Point mutations in a minibinder against ribosomal protein eL22

The surface covered by the binder is formed mostly by loops of eL22, a protein of the large ribosomal subunit, here from placental mammals. It combines aromatic and aliphatic side chains with several acidic ones. The binder is a helical protein of 64 residues that faces this surface with its second and third helices. All structures are generated by a model, and every effect on binding is computed from them rather than measured.

Target sequence: MAPVKKLVAKGGKKKKQVLKFTLDCTHPVEDGIMDAANFEQFLQERIKVNGKAGNLGGGVVTIERSKSKITVTSEVPFSKRYLKYLTKKYLKKNNLRDWLRVVANSKESYELRYFQINQDEEEEEDED

Starting binder sequence: GEEIEEEIRRYERKVEEAVREGNVEELKKLLRKIMRKARRNKKFRKFFIKALKAYIKLLQRQKQ

Predicted structure:
Amino acid sequence: MAPVKKLVAKGGKKKKQVLKFTLDCTHPVEDGIMDAANFEQFLQERIKVNGKAGNLGGGVVTIERSKSKITVTSEVPFSKRYLKYLTKKYLKKNNLRDWLRVVANSKESYELRYFQINQDEEEEEDED
Amino acid sequence: GEEIEEEIRRYERKVEEAVREGNVEELKKLLRKIMRKARRNKKFRKFFIKALKAYIKLLQRQKQ
Repeated sequence: MAPVKKLVAKGGKKKKQVLKFTLDCTHPVEDGIMDAANFEQFLQERIKVNGKAGNLGGGVVTIERSKSKITVTSEVPFSKRYLKYLTKKYLKKNNLRDWLRVVANSKESYELRYFQINQDEEEEEDED
Repeated sequence: GEEIEEEIRRYERKVEEAVREGNVEELKKLLRKIMRKARRNKKFRKFFIKALKAYIKLLQRQKQ
């Protein structure tokens, strides 16, 4: 029985596969050094779909913000790594790149964390 | 304690001097030291955020 050439055997892109990625900006936003709405707008302007930016592919990509967490939902192929790239560009543009890291805290999420000064990661107790 | 507040005041004077001099490299070095201490102390953390904002503003002015 090898008629697996239909539905399941092939593309898999014929079905709607919804990708959802989360960017948690809580720390820098609560500290007042980053504006979540500004970052959301940056993503809306810079995300390219089919080589075109500024319109999120006519709606196949959507961006939602709840407080300081931004969720990007896509009905088309969309890489988590692409979001990391854009986030790093935003941090650089806003002079935050030296202070904030984009850390993957799950397969579908990133978090912005302040750098830990890793002089020695075994010196977690700084006795002063 | 009071030792923490005194230490913050010492860093604050250095930060203010670096800002006055436009010494971005020194201010960056100070911020890294302050950031390390801020992980363990809320007063240092509050100071770090204030100093970081001053650093960002200094960078913006120098690009103008």

On the target, the site brings together the segment from D31 to I33, the stretch from N94 to W99, and Y114 to I117 near the acidic tail. Each mutant is compared with the parent, the best design up to that point, which at first is the starting binder. All mutations are in the binder.

With R32D, predicted binding is weaker. The arginine in the second helix lies against target W99 and I117, whereas the aspartate only grazes W99. The shorter side chain probably covers less of this nonpolar surface, and its negative charge may be unwelcome on an acidic part of the target. The parent is unchanged.

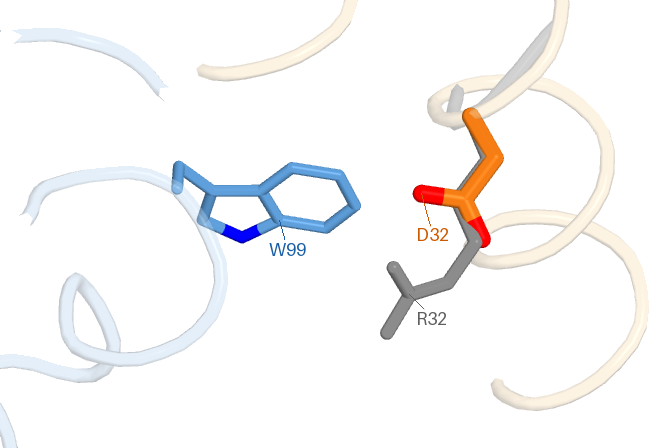
R32D near target W99, with the old side chain in gray, the new one in orange and target residues in blue. Dashes in these pictures mark polar contacts in a single prediction; the discussion ignores those that don't recur across predictions.

L52K sharply decreases predicted affinity. In the parent, this third-helix leucine rests against target I33 and W99. The mutant has no reliably modelled binding arrangement, so the lysine's contacts cannot be described, but placing a charge between two hydrophobic side chains is likely to be costly. Leucine stays.

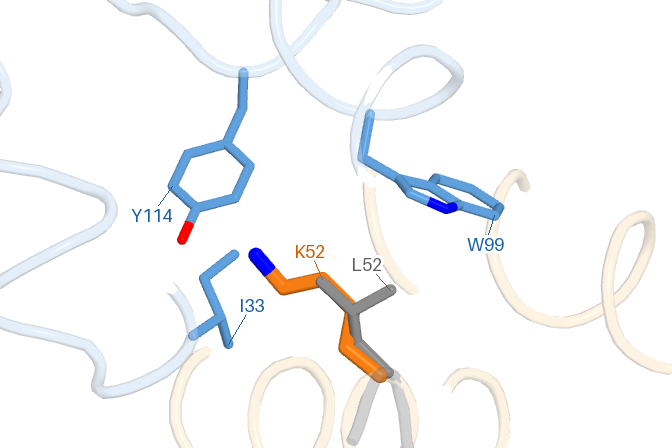
L52K with target I33, W99 and Y114.

L59V increases predicted affinity. Both leucine and valine, near the end of the third helix, touch target N95, and elsewhere binder K28 loses its close packing with target D98 while keeping the salt bridge. A smaller side chain may fit more easily beside N95, although the contacts do not explain the gain. This mutant becomes the parent.

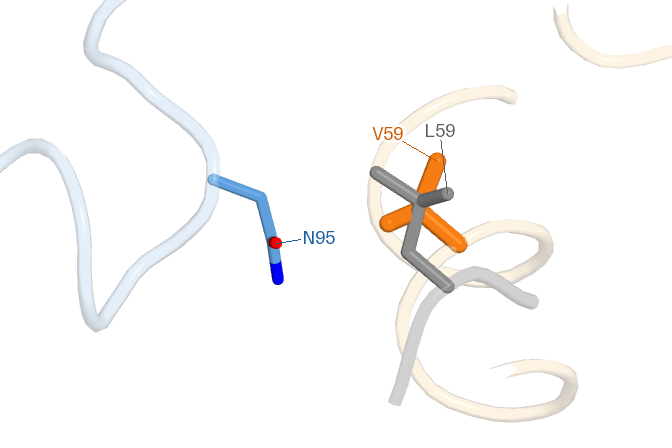
L59V beside target N95.

R36F leaves predicted binding essentially unchanged. The arginine in the second helix leans on target I117, while the phenylalanine finds no lasting partner. That contact therefore seems dispensable, and the mutation is not retained.

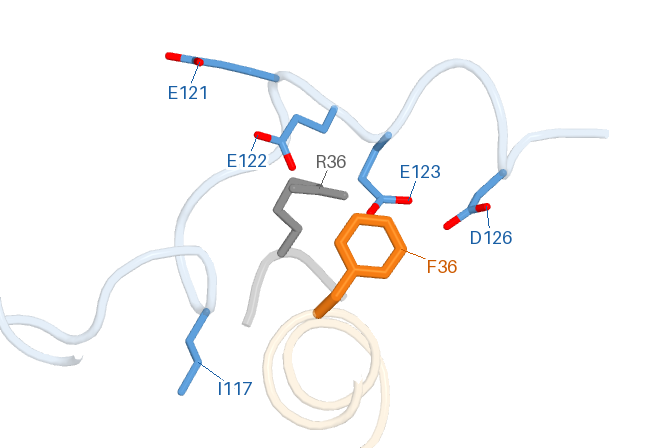
R36F with target I117, E121, E122, E123 and D126.

For K28R with K63E, predicted affinity is about that of the parent. Arginine at position 28 of the second helix does what lysine does, forming a salt bridge with target D98 and lying against W99. Near the binder's C terminus, K63 brushes target K92, K93 and N95, and the glutamate brushes only N95. The conserved salt bridge and the marginal contacts at position 63 are consistent with a neutral result. Neither mutation is kept.

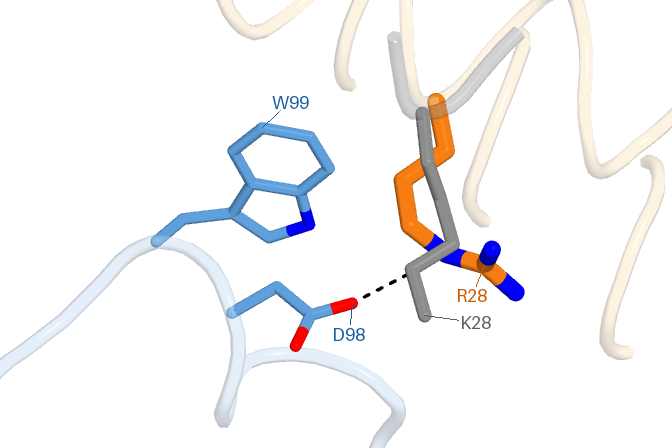
K28R with target D98 and W99.

K14L has no appreciable effect on predicted binding. Position 14 lies in the first helix, and neither side chain makes persistent contact with the target. A hydrophobic residue here apparently has nothing to gain, and the parent stands.

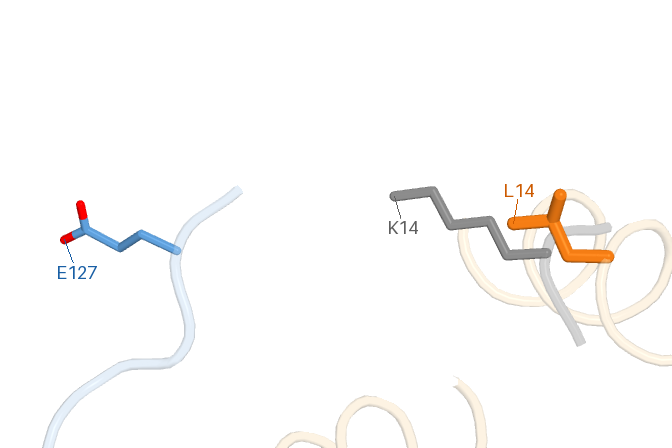
K14L and target E127.

Predicted binding is stronger when R40H and I56L are introduced together. Neither arginine nor histidine at position 40, in the second helix, engages the target consistently. In the third helix, I56 contacts target I33 and L96, whereas L56 contacts N95 and L96. Moving the side-chain branch farther from the backbone may give a better fit against this loop, and leucine also favors helices more than isoleucine does. Position 56 is thus the likelier source of the gain, but the two mutations are not tested separately. Both join L59V in the new parent.

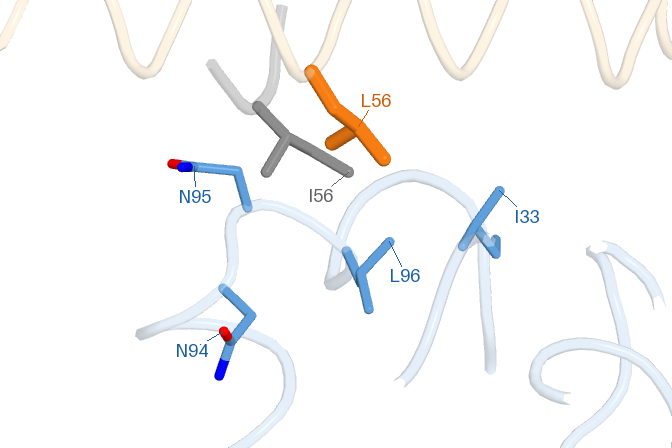
I56L among target I33, N94, N95 and L96.

Predicted affinity holds steady with R39H. The arginine in the second helix only skims target Q116 and I117. Histidine sits against Q116 and hydrogen-bonds to the backbone of F115, and binder K63 gains a hydrogen bond to target N95. These additions bring no net benefit, perhaps because exposed polar groups already bond well with water. The parent keeps R39.

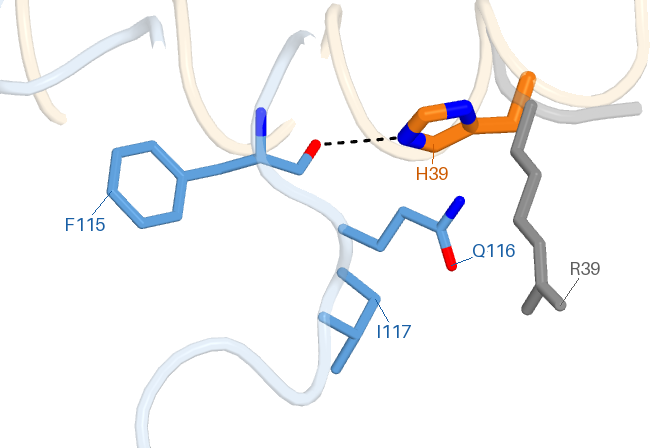
R39H with target F115, Q116 and I117.

The double mutant L52I with Y55L shows weaker predicted binding. Both third-helix positions keep their target partners, I33 and W99 for position 52 and W99 for position 55, but the binder shifts on the target. Altered branching or the loss of an aromatic ring beside the tryptophan could spoil the fit, and the two effects cannot be separated. The pair is discarded.

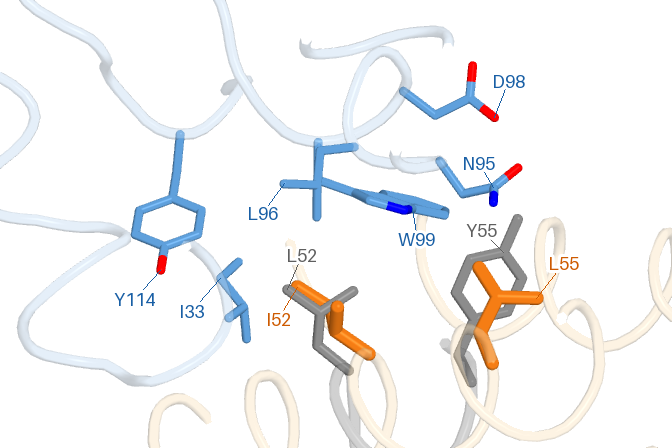
L52I and Y55L with target I33, N95, L96, D98, W99 and Y114.

L56K decreases predicted affinity. Leucine contacts target N95 and L96; lysine retains L96, loses N95 and forms a hydrogen bond to the backbone of I33. The new bond probably fails to repay the loss of a compact nonpolar fit and the partial burial of a charge. L56 is retained.

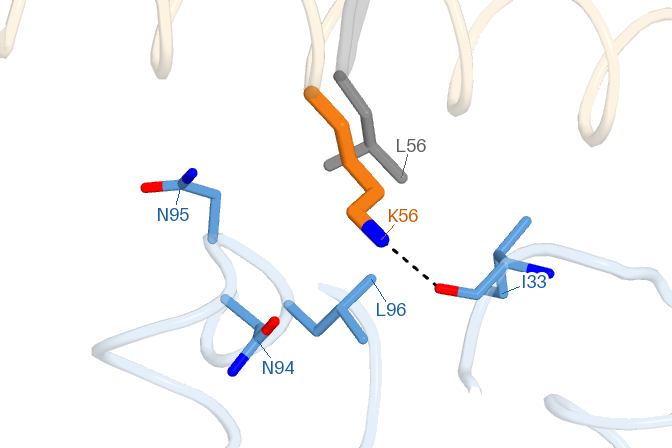
L56K with target I33, N94, N95 and L96.

With I49R, predicted binding is much weaker. The isoleucine in the third helix touches both target D31 and Y114. Arginine stays against D31 and forms a salt bridge with it, but no longer contacts Y114. The fit against the tyrosine ring appears to be worth more than pairing with the neighboring acid, and the parent keeps isoleucine.

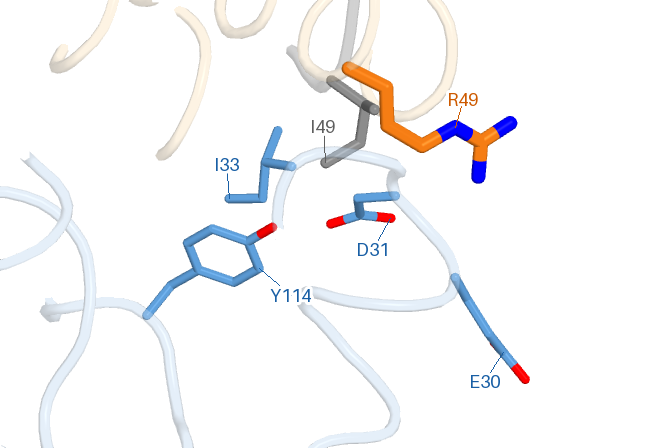
I49R with target E30, D31, I33 and Y114.

Combining E16M and M35R makes little difference to predicted affinity. Position 16, in the first helix, has no stable target contact in either form. In the second helix, M35 lies against target W99 and F115; arginine preserves both contacts, adds I117 and hydrogen-bonds to the backbone of D98. Binder K28 also regains close packing with target D98, while binder F48 loses target Y114. Gains and losses may cancel, with the arginine's long, flexible chain standing in for methionine. Neither mutation is carried forward.

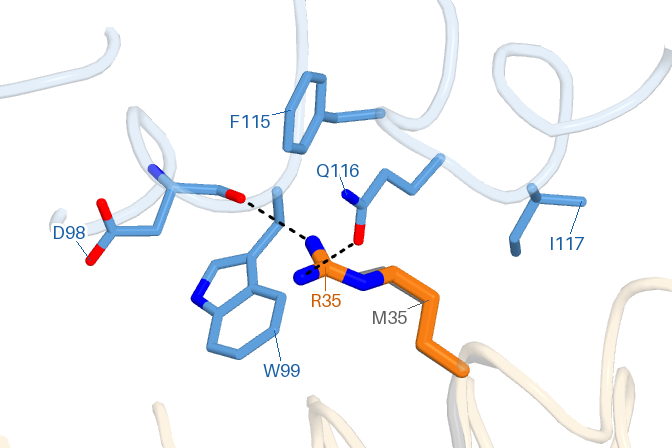
M35R with target D98, W99, F115, Q116 and I117.

Predicted affinity decreases greatly for L31F with L56E. In the parent, binder L31 in the second helix meets target W99, and L56 meets target N95 and L96. The model cannot place the mutant with any certainty. A charge at position 56 is a plausible cause, given the lysine result, but the larger phenylalanine could also crowd W99. Both leucines remain.

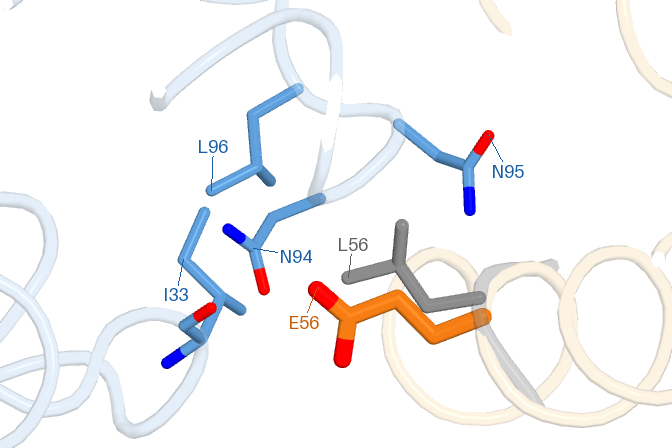
L56E with target I33, N94, N95 and L96.

M35F with F48I gives far weaker predicted binding. Phenylalanine at position 35 keeps the methionine's contacts with target W99 and F115 and also reaches Y114. In the third helix, F48 rests on that tyrosine, whereas I48 has no consistent contact with the target. The rigid ring at 35 may fit poorly, or it may fail to replace the ring removed at 48. The parent is kept.

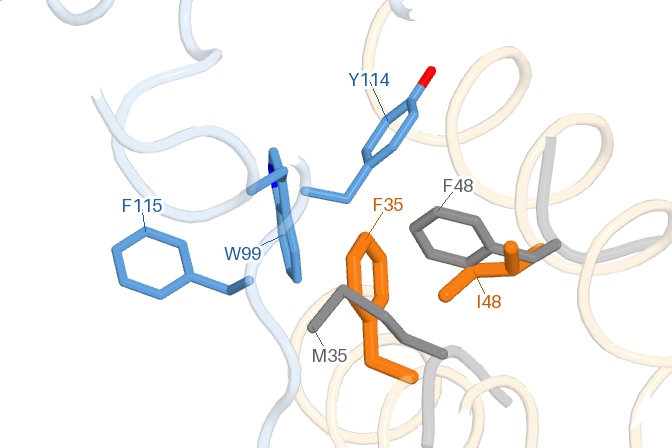
M35F and F48I with target W99, Y114 and F115.

M35L with I49E likewise produces a large decrease in predicted affinity. Leucine at position 35 touches target Y114 instead of W99 and F115. Glutamate at position 49 loses Y114 and puts a negative charge close to target D31. Binder R32 and R45 gain contacts with target I117 and Y114, respectively, without rescuing the mutant. Charge repulsion and lost contact with aromatic rings could both contribute, and neither mutation is adopted.

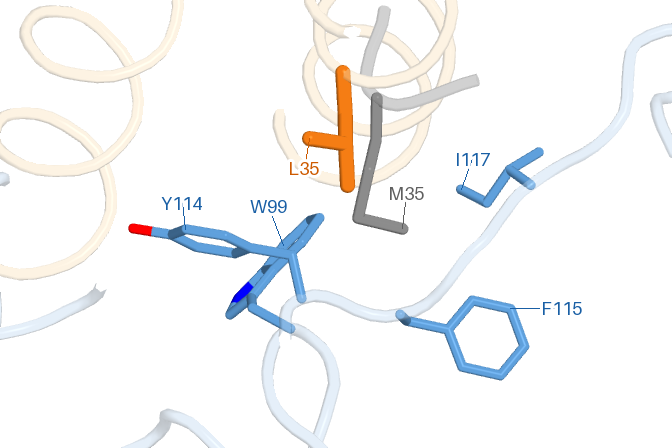
M35L with target W99, Y114, F115 and I117.

Predicted binding is markedly weaker for I49M with L52V. Methionine preserves the isoleucine's contacts with target D31 and Y114, but valine at position 52 touches only target I33 and no longer reaches W99. Shortening this side chain is the more evident explanation, though a penalty from methionine cannot be excluded. The parent is unchanged.

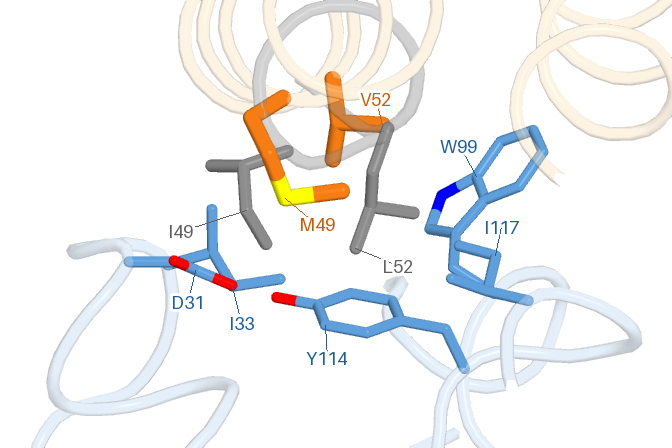
I49M and L52V with target D31, I33, W99, Y114 and I117.

Under K37I with L52A, predicted affinity decreases steeply. Position 37, in the second helix, makes no sustained target contact as either lysine or isoleucine. Alanine at position 52 loses target W99 and scarcely reaches I33, probably leaving a gap where the leucine sits. This agrees with the valine-containing mutant, although neither tests position 52 alone. The pair is set aside.

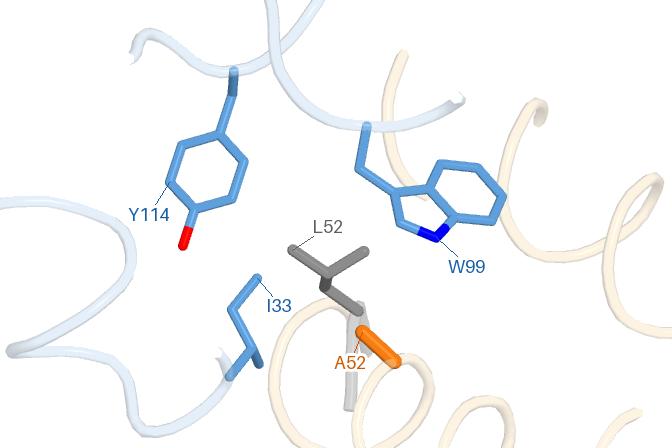
L52A with target I33, W99 and Y114.

R39K is neutral for predicted binding. Arginine makes glancing contact with target Q116 and I117, and lysine does so with Q116 and Q119. As with histidine, the result suggests a tolerant position at the rim of the interface. R39 stays.

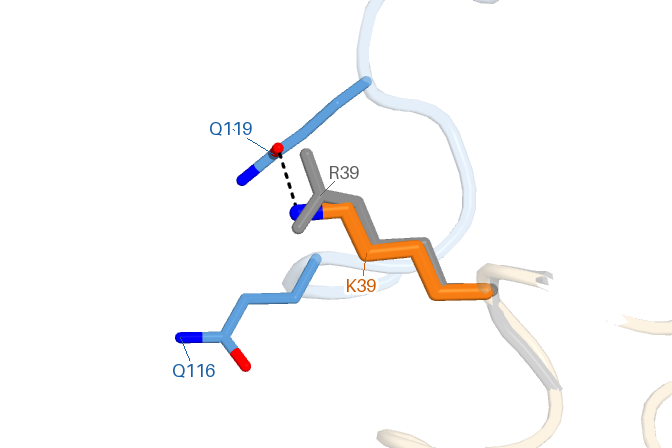
R39K with target Q116 and Q119.

The combination of L31I and L56Y leads to much weaker predicted binding. Isoleucine at binder position 31 still touches target W99, but tyrosine at position 56 gives up target N95 and L96 and finds no steady replacement. The ring may be too bulky for the space that leucine fills, although the change at position 31 may share responsibility. The parent is retained.

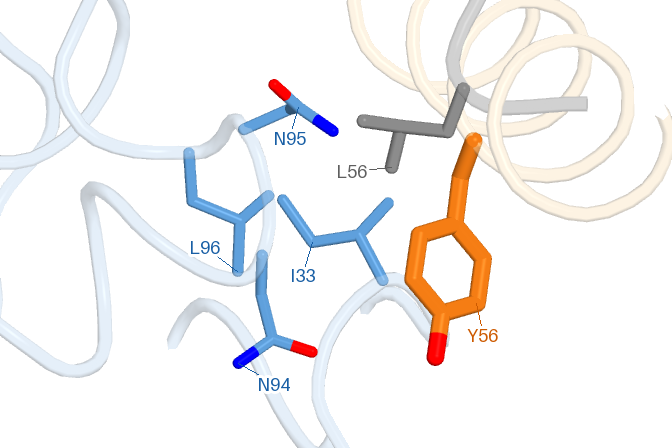
L56Y with target I33, N94, N95 and L96.

The best design overall carries R40H, I56L and L59V. Its predicted binding is stronger than that of the starting binder, and its interface is modelled with confidence.

Final binder sequence: GEEIEEEIRRYERKVEEAVREGNVEELKKLLRKIMRKARHNKKFRKFFIKALKAYLKLVQRQKQ

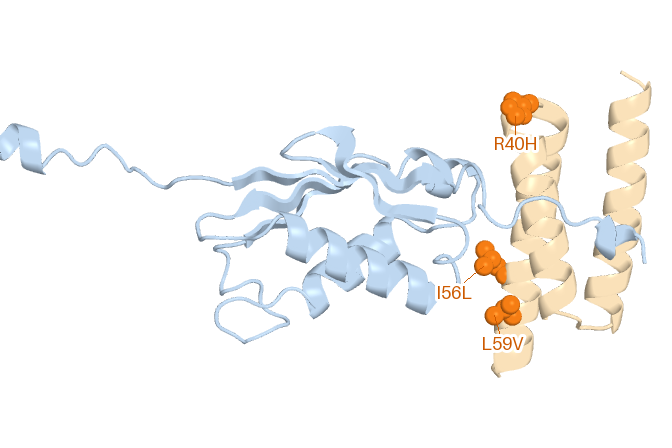
The final complex, with the target in pale blue, the binder in pale orange and side chains that differ from the start as orange spheres.

The predictions favor a binder that surrounds target W99 with closely fitted side chains, supplied here by L31, M35, L52, Y55 and the long chains of K28 and R32. Binder position 52 does best as leucine, spanning target I33 and W99. Position 35 suits a long, flexible residue, and lysine or arginine at 28 pairs with target D98. Target Y114 is met by binder F48 and I49, while binder K53 lies along target G32 and I33 and hydrogen-bonds to the backbone of D31. Against the target loop bearing N95 and L96, the preferred binder residues are leucine at 56 and valine at 59.

The same predictions argue against charges at binder positions 49, 52 and 56, even where a salt bridge or hydrogen bond forms, and against aspartate at 32. Less directly, because the evidence comes from double mutants, they disfavor small residues at 52, an aromatic ring at 56, and changes that remove the rings at 48 or 55. The substitutions sampled in the first helix and at positions 36, 39 and 63 offer no predicted gain.